User: The target is a bacterial diphthamide synthase domain-containing protein.

Target sequence: MENINFFCSWSGGKDSCLSLYRAIKDGGIPKLLFTVFRGDGERSRSHGLDRSIIEAQSKSLGIPFEIRTADWGKYEGIFLDFLKEISIDGIQAGVFGDIDLQSHRDWVEAVCKKANVKPYLPLWKEQRESLVKEFVDLGFESVIVAVKSEIMGKEYLGRIIDHDLIKELKEKNIDPSGEGGEFHTVVIDGPIFDHKVELDFKEKIEVDKYCFLDVALK

Starting minibinder sequence: NRRREAVKRAVDIFFDSGDYHAIDRLLKDNGFSSAEIYFIIEALEDYRAAGFTREETKELLEEIVQ

Structure prediction before any mutation:
């Protein structure tokens, strides 16, 4: 990616963050973080929080962000419009954190081709456990903000992923990558962050088979 | 109808195991495009992160997916 201007498809979690990091180390120039929220997320209590966390990550990374909202049937059109706009601004590459779901890769490649944007999938077909170990070894910190209650207890909420946690999860036969939905993370610090994103931990909320840590910016 | 039932099964797989490959295979077998599958998986993650229950997720996706 030497001297290639790119946007990063951004979830705020460890995979999008590691893919961003690898693209930068491969010589890419990060111009934009891009997130799509669904249009019927008005019922979601977390959409406002997700935006504020993305803003804080953007500030610490020194990379602007853009959020768009898409309803069913409109997603591809919204994404194509975005790709055409950024192409005019000299951003002709996209970085995606997809690891092993072929239909997602196929779609990303097809839609990027329509807009003359080159897709990069730096993590594609890499081992899930190896990726989480690399993330920790590089010095990234991410907070567990959701756990599947049948697999992991509420005590894991708010913990930072480190080698001890990876070892502990493996001993319990839990995928330490969380790629099966066992847990979700928010990245708060690491080698490309200017400063730690400070979170205030609030209530733990249980819904169905999932438990969430309500977080806010400090 | 067939697609709606597949989506409801996909919701169950998501909340029970989180096996994205099983969801992908199920949806492909029931005529969903790659774009539709991408949207459904993103929606599942968004709804769960937002605190929607399994049944609320089924209702929302069933009405959206045609």
């Amino acid at each position: 990616m030497e001297n290639i201007n790119f946007f990063c498809s951004w979830s705020g979690g460890k995979d999008s963050c590691l893919s961003l990091y690898r693209a930068i180390k491969d010589g890419g120039i990060p111009k934009l973080l891009f997130t799509v929220f669904r249009g019927d997320g008005e019922r979601s209590r977390s959409h406002g929080l997700d935006r504020s966390i993305i803003e804080a990550q953007s500030k610490s990374l020194g990379i602007p962000f853009e959020i768009r909202t898409a309803d069913w049937g409109k997603y591809e059109g919204i994404f194509l419009d975005f790709l055409k706009e950024i192409s005019i601004d000299g951003i002709q590459a996209g970085v995606f954190g997809d690891i092993d779901l072929q239909s997602h890769r196929d779609w990303v490649e097809a839609v990027c081709k329509k807009a003359n944007v080159k897709p990069y999938l730096p993590l594609w077909k890499e081992q899930r456990e190896s990726l989480v170990k690399e993330f920790v070894d590089l010095g990234f910190e991410s907070v567990i903000v959701a756990v599947k209650s049948e697999i992991m207890g509420k005590e894991y909420l708010g913990r930072i992923i480190d080698h001890d946690l990876i070892k502990e999860l493996k001993e319990k036969n839990i995928d330490p990558s969380g790629e099966g939905g066992e847990f979700h993370t928010v990245v708060i610090d690491g080698p490309i962050f200017d400063h730690k994103v400070e979170l205030d931990f609030k209530e733990k909320i249980e819904v169905d088979k999932y438990c969430f840590l309500d977080v806010a910016l400090k | 109808n067939r697609r709606r039932e597949a989506v409801k099964r996909a919701v169950d797989i998501f909340f029970d195991s989180g096996d994205y490959h099983a969801i992908d295979r199920l949806l492909k077998d029931n005529g969903f495009s790659s774009a539709e599958i991408y949207f459904i998986i993103e929606a599942l993650e968004d709804y769960r992160a937002a605190g929607f229950t399994r049944e609320e997720t089924k209702e929302l996706l069933e009405e959206i997916v045609q």

Expert: All structures and binding effects described here come from computed models of the complex, not from measurements.

User: The first trial puts Asp16Gln, Asp24Tyr, Thr53Lys and Arg54Glu into the binder. On the target, Asp16 contacts Lys148 and Lys209, Asp24 meets Leu101 and Ser103, Thr53 touches Val207, and Arg54 pairs with Asp208. What happens?

Expert: Predicted binding is reduced, so the start remains the running best. The variant has no reliable placement. Removing the charges behind the salt bridges to target Lys209 and Asp208 may contribute, but no substitution is tested alone.

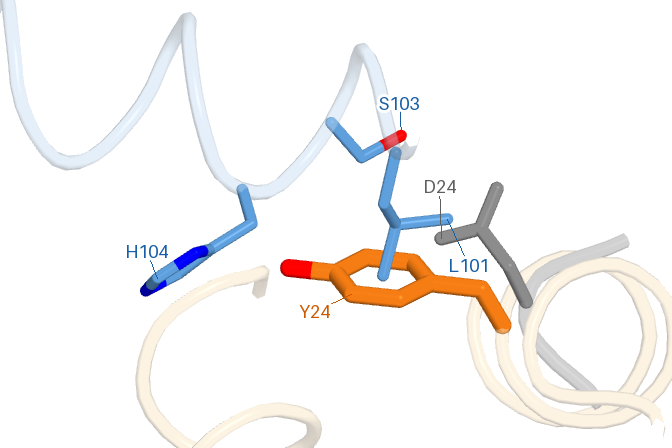
Asp24Tyr near target Leu101, Ser103 and His104, with the old side chain gray, the new one orange and target residues blue. Only one of the repeated predictions is pictured each time, with dashes for its possible hydrogen bonds; a bond that most other predictions lack is treated as absent in the text.

User: What about Ala50Ser in binder helix 3, where alanine grazes target Ser46?

Expert: Predicted binding is essentially unchanged, and alanine stays. Serine brushes target Ser44, Arg45, Ser46 and Phe212, probably too lightly to matter.

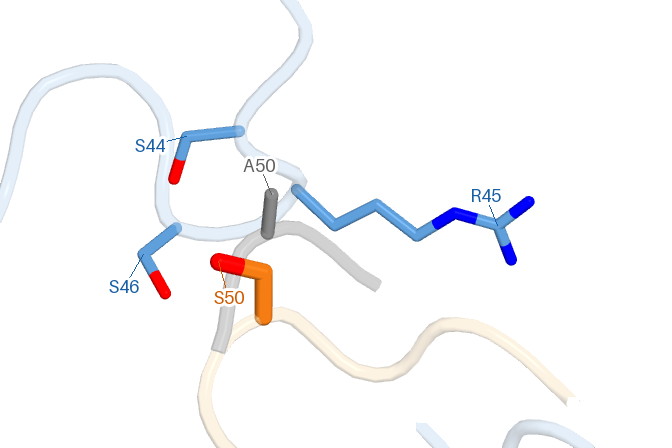
Ala50Ser beside target Ser44, Arg45 and Ser46.

User: Next come Tyr47Trp in helix 3 and Phe52Tyr in the following loop. Tyr47 hydrogen-bonds to target Arg38 and Asp40, while Phe52 rests against target Arg43.

Expert: The pair comes out ahead in the prediction and becomes the running best. Trp47 hydrogen-bonds to the target backbone at Asp40, and Tyr52 does so at Glu42 and Arg43. Binder Glu56 also gains a salt bridge to target Arg43. Tyrosine's hydroxyl plausibly adds bonding while its ring preserves packing, though either substitution could be responsible.

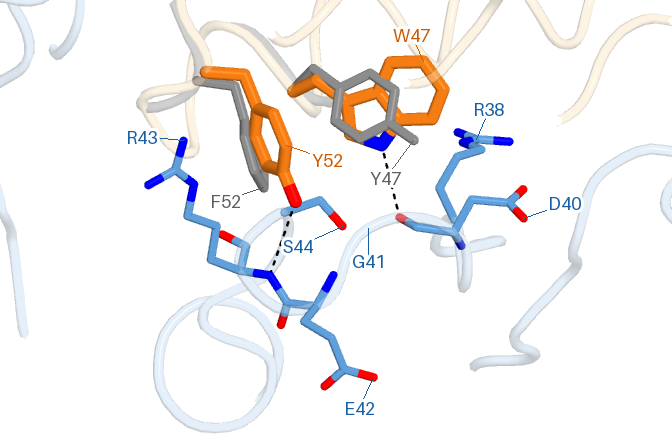
Phe52Tyr and Tyr47Trp with target Arg38, Asp40, Glu42 and Arg43.

User: How does Ile64Met fare? This helix 4 isoleucine lies against target Asp40 and Trp72.

Expert: It comes out about level in the prediction, so Ile64 is retained. Methionine loses the Asp40 contact but keeps the packing and backbone hydrogen bond with Trp72, suggesting that either hydrophobic side chain serves.

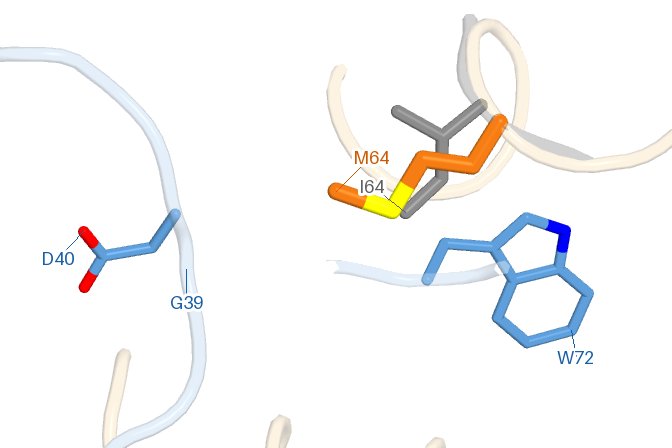
Ile64Met near target Gly39, Asp40 and Trp72.

User: And Asp46Glu, in helix 3? The aspartate forms a salt bridge with target Arg38.

Expert: Predicted binding is improved, and Glu46 is carried forward. It keeps the salt bridge, packs against target Phe37 and Arg38, and hydrogen-bonds to the target's Arg38 backbone and His47. The charge is the same, so the extra methylene probably helps by bringing more partners within the carboxylate's reach.

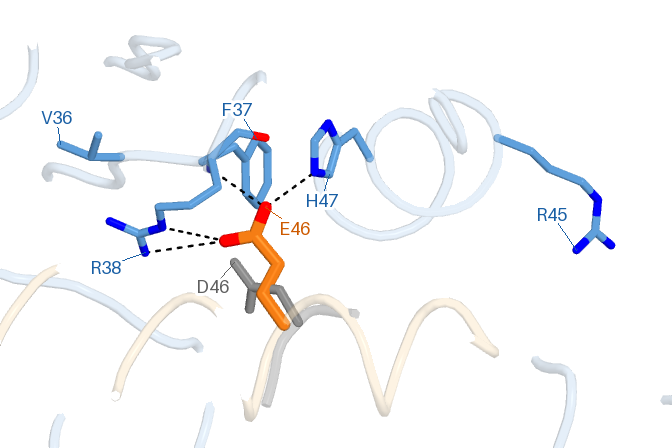
Asp46Glu with target Phe37, Arg38 and His47.

User: The next trial combines Arg3Glu, Asp24Gly and Arg48Tyr. On the target, Arg3 skims Trp72, Asp24 contacts Leu101 and Ser103, and Arg48 lies against Tyr210, near the similarly charged Lys148.

Expert: This falls far behind the running best in the prediction and is dropped. No dependable pose emerges, so the cause is uncertain. Glycine removes the side chain facing target Ser103 and may loosen binder helix 2, perhaps outweighing any relief of charge repulsion.

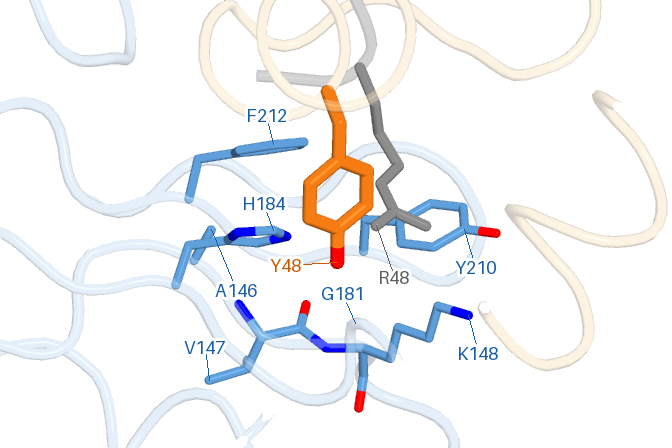
Arg48Tyr among target Lys148, His184, Tyr210 and Phe212.

User: What of Phe32Tyr with Phe39Arg? Phe32, in a loop, touches target Trp72, and Phe39, in helix 3, sits among target Arg38, Asp71, Trp72 and Tyr75.

Expert: Predicted binding is greatly reduced, and neither is kept. Tyr32 makes no lasting contact, and Arg39 retains only Trp72 and Tyr75. A flexible cation may be a poor substitute for a ring beside target Arg38, although the loop substitution could also be costly.

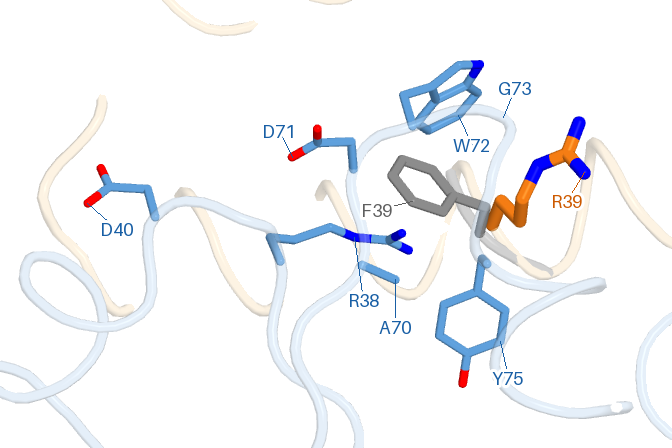
Phe39Arg with target Arg38, Asp71, Trp72 and Tyr75.

User: Then Ala43Glu and Val65Thr? Ala43, in helix 3, touches target Arg38, and Val65, near the binder's end, touches target Trp72.

Expert: The prediction puts this pair far behind, so the running best stands. Glu43 forms a salt bridge with Arg38, and Thr65 still meets Trp72. However, binder Phe39 loses its contact with Arg38, and binder Glu46 loses its hold on the target's Phe37 and Arg38 backbone. The added glutamate may disturb an arrangement worth more than its salt bridge.

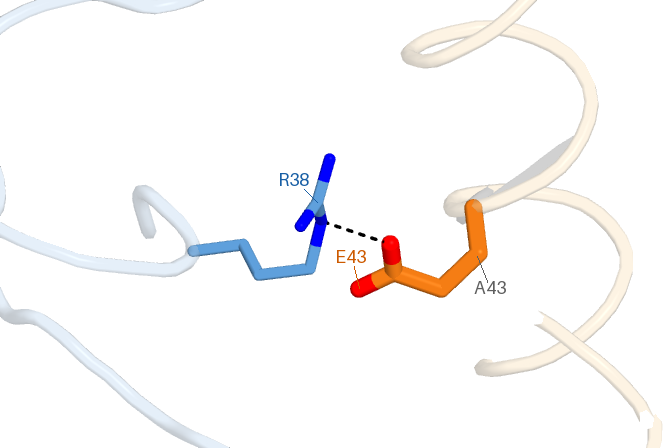
Ala43Glu beside target Arg38.

User: What does Glu46Arg do? The glutamate engages target Phe37, Arg38 and His47.

Expert: It sharply reduces predicted binding, and Glu46 stays. Arginine still touches Phe37 and finds a salt bridge with target Asp50, but gives up Arg38 and His47. Together with Asp46Glu, this suggests that the site prefers a negative charge with sufficient reach.

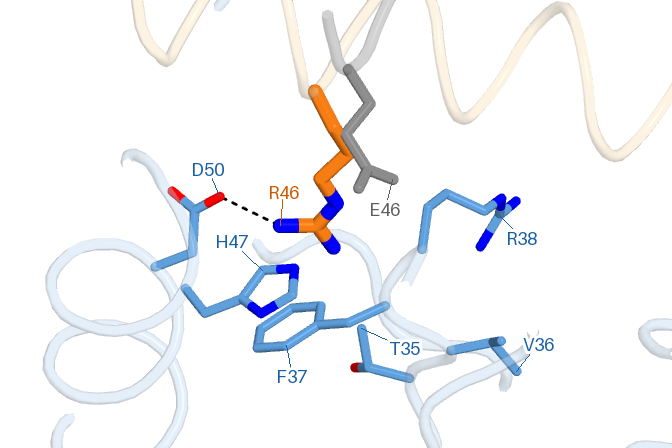
Glu46Arg with target Phe37, Arg38, His47 and Asp50.

User: Now take Tyr20Lys, Phe32Gln, Glu36Ile and Tyr38Trp. On the target, Tyr20 grazes Leu101 and Glu179, Phe32 and Glu36 touch Trp72, and Tyr38 nestles against Tyr75, His104 and Trp107.

Expert: Predicted binding is much reduced, and the set is discarded. The binder cannot be placed with confidence, so no new contacts explain the loss. Tryptophan might crowd the target rings around binder position 38, but that is conjecture.

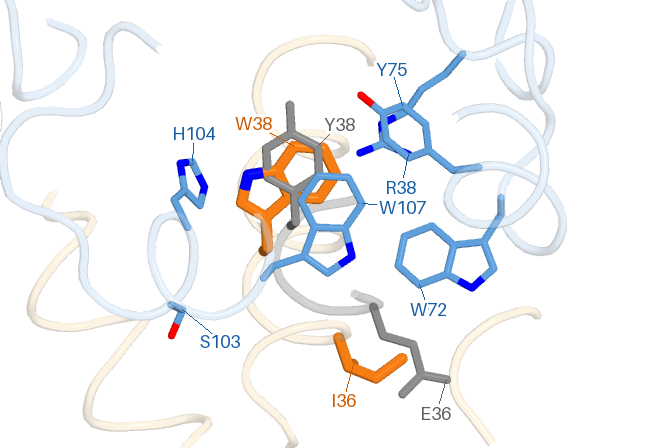
Tyr38Trp and Glu36Ile near target Trp72, Tyr75, His104 and Trp107.

User: How about Phe39Tyr, Ala49Glu and Arg54Gln? Phe39 sits among target Arg38, Asp71, Trp72 and Tyr75. Ala49 brushes target Tyr210 and Phe212, and Arg54 makes a backbone hydrogen bond to target Asp208.

Expert: Predicted binding is improved, and all three enter the running best. Tyr39 keeps the ring's packing and adds hydrogen bonds to the target's Asp40 and Trp72 backbone. Glu49 meets target His184, while Gln54 keeps the backbone bond and hydrogen-bonds to target Lys209. Both the added hydroxyl and a neutral amide beside lysine make chemical sense, but their contributions cannot be separated.

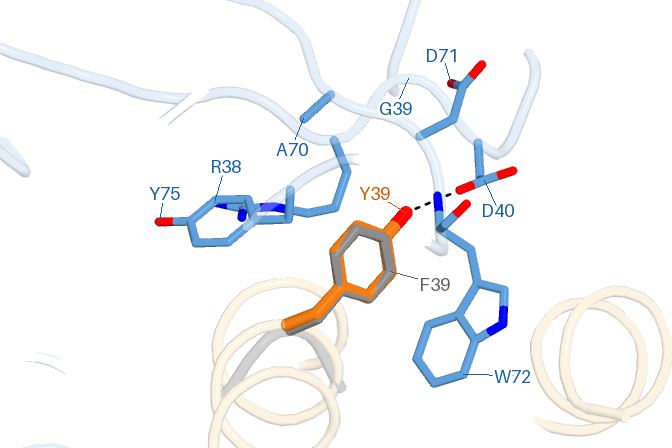
Phe39Tyr with target Arg38, Asp40, Asp71, Trp72 and Tyr75.

User: Next are Phe14Tyr, Asp24Glu, Ser34Asn and Ala35Phe. Phe14, in helix 1, has no stable partner. Asp24 contacts target Leu101 and Ser103. At the start of helix 3, Ser34 and Ala35 touch target Trp107, with Ala35 also reaching target Glu76.

Expert: This set comes out ahead in the prediction and is carried forward. Glu24 adds hydrogen bonds to the target backbone at Gln102 and Ser103. Asn34 gains contact with target Ser103 and Phe35 with target Tyr75, while Tyr14 only skims target Lys148 and Tyr210. Longer reach and fuller aromatic packing may both help, though the credit belongs to the group.

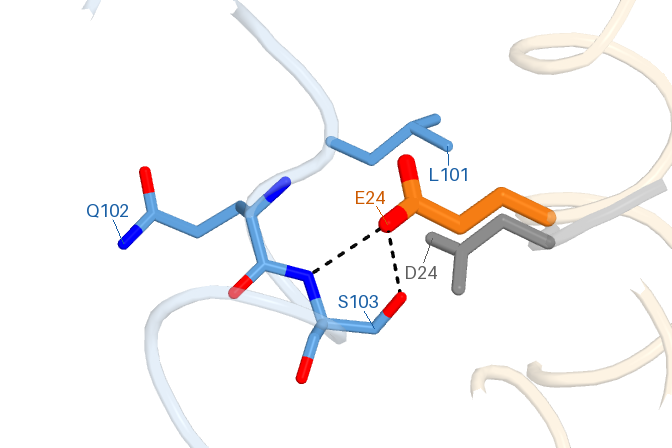
Asp24Glu beside target Leu101, Gln102 and Ser103.

User: What follows from Tyr20Leu, Glu36Gln and Ile64Glu? On the target, Tyr20 now rests on Leu101, Glu36 on Trp72, and Ile64 on Asp40 and Trp72.

Expert: There is little change in predicted binding, and the running best stays. Leu20 still meets Leu101, and Gln36 and Glu64 still meet Trp72, although binder Tyr39 loses its bond to Asp40. These positions seem to tolerate some variety when packing survives.

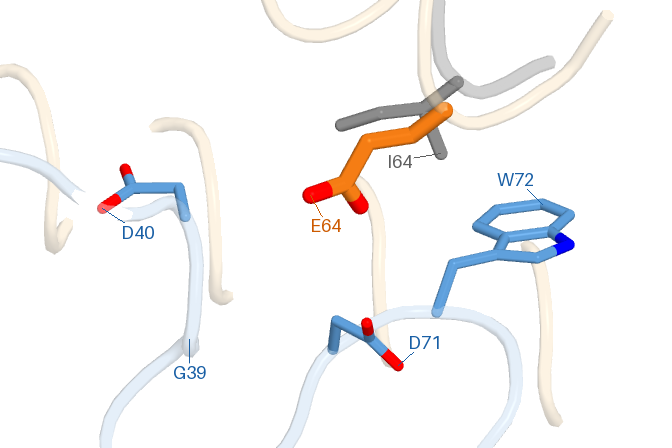
Ile64Glu near target Asp40, Asp71 and Trp72.

User: And Glu36Pro, Glu42Phe, Gln54Arg and Ile64Val? On the target, Glu36 touches Trp72, Glu42 touches Arg38, Gln54 bonds to Asp208 and Lys209, and Ile64 meets Asp40 and Trp72.

Expert: The variant lands far behind in the prediction and is set aside. Its pose is too uncertain to read contacts from. Proline could distort helix 3, and phenylalanine removes an acid beside target Arg38, but neither explanation is isolated.

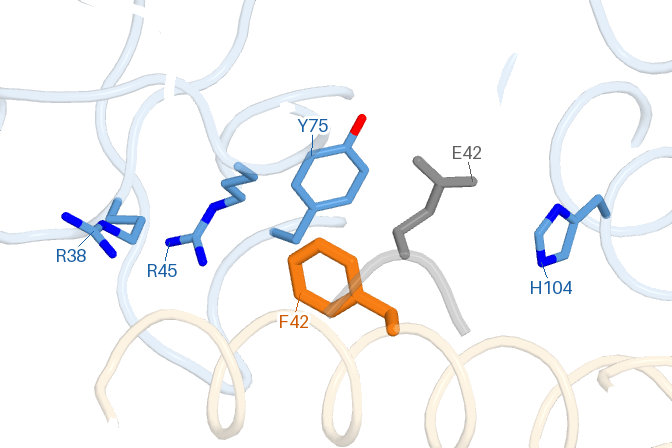
Glu42Phe with target Arg38, Arg45, Tyr75 and His104.

User: What about Trp47Ile alone? The tryptophan now lies against target Asp40.

Expert: Predicted binding is reduced, so Trp47 remains. Isoleucine makes no persistent contact, and neighboring binder Glu46 loses target Phe37 and His47. The large ring probably spans a gap that isoleucine cannot, and may help position its neighbor.

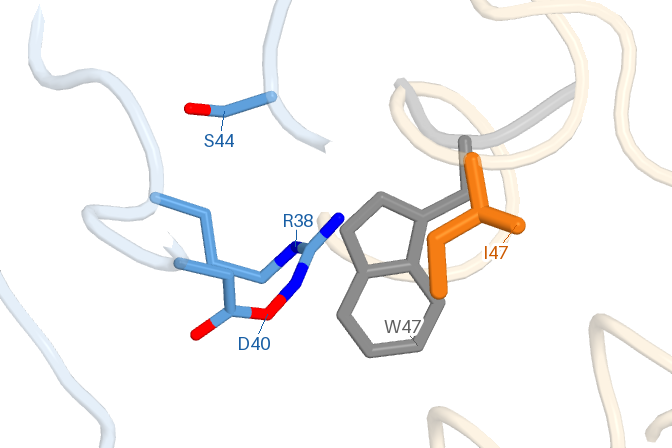
Trp47Ile near target Arg38, Asp40 and Ser44.

User: Consider Asn34Glu, Tyr39Asn and Val65Phe. On the target, Asn34 touches Ser103 and Trp107, Tyr39 engages Arg38, Asp40, Asp71, Trp72 and Tyr75, and Val65 touches Trp72.

Expert: These come out behind in the prediction and are not adopted. Glu34 sits near the like charge of target Asp106. Asn39 hydrogen-bonds to Arg38 but packs only against Trp72, which Phe65 also touches. Repulsion and the missing ring are both plausible costs.

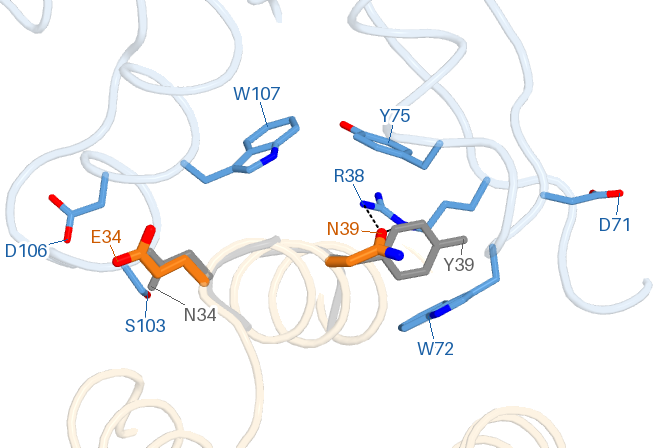
Tyr39Asn and Asn34Glu with target Arg38, Trp72, Asp106 and Trp107.

User: How do Phe35Leu, Leu60Ile and Ile64Met fare? Phe35 contacts target Tyr75, Glu76 and Trp107. In helix 4, Leu60 meets target Asp40 and Gly41, and Ile64 meets target Asp40 and Trp72.

Expert: Predicted binding is greatly reduced, leaving the running best in place. There is no trustworthy pose to inspect. Ile64Met alone makes little difference in an earlier design, so suspicion falls on the lost ring at 35 or the altered branching at 60.

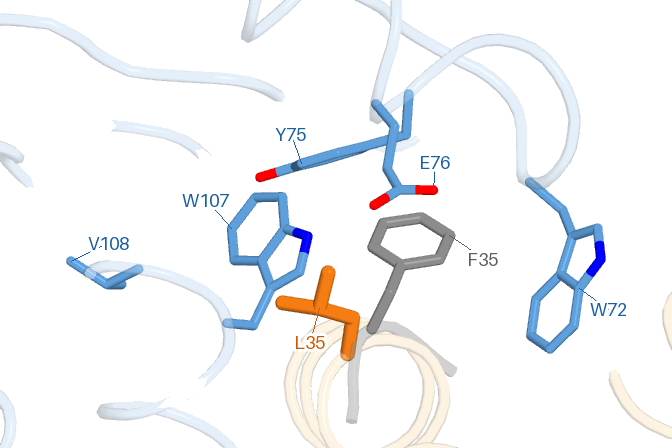
Phe35Leu, laid onto the earlier design's pose, with target Tyr75, Glu76 and Trp107.

User: Which design is best overall, and what does this target want from a binder?

Expert: The best is the design from the twelfth trial, far ahead of the start in predicted binding and with a confidently modelled interface. It carries Phe14Tyr, Asp24Glu, Ser34Asn, Ala35Phe, Phe39Tyr, Asp46Glu, Tyr47Trp, Ala49Glu, Phe52Tyr and Arg54Gln.

Final sequence: NRRREAVKRAVDIYFDSGDYHAIERLLKDNGFSNFEIYYIIEALEEWREAGYTQEETKELLEEIVQ

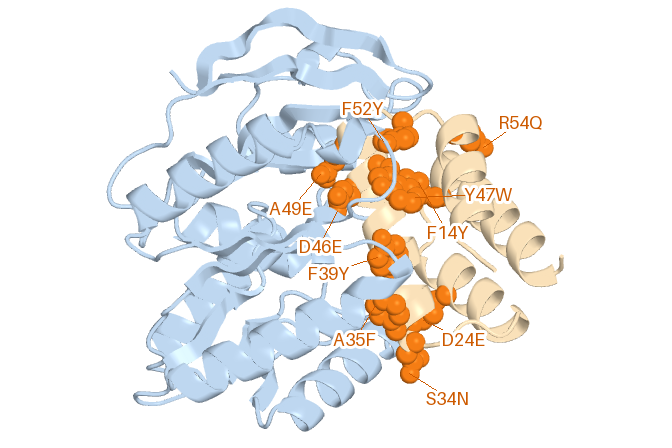
The whole final complex, with the target pale blue, the binder pale orange and side chains that differ from the start as orange spheres.

The predictions favor an interface built on binder helix 3. The clearest evidence, from single substitutions, supports glutamate at 46 to reach target Arg38 and His47, and a large aromatic at 47 beside target Asp40. Grouped trials suggest rings at binder positions 35, 38 and 39 against the target's Trp72, Tyr75 and Trp107 patch, with tyrosine at 39 adding hydrogen bonds.

Around that core, the favored design uses hydrogen-bonding side chains: Glu24 at the target's Gln102 and Ser103 backbone, Tyr52 at its Glu42 and Arg43 backbone, Glu49 at its His184, and Gln54 at its Lys209.

The predictions disfavor arginine at binder position 46 and isoleucine at 47. Less certainly, they argue against removing the rings at 35 or 39, placing acids at 34 or 43, and putting glycine or proline into the contacting helices. A new salt bridge appears to be a poor trade when it displaces established packing and hydrogen bonds.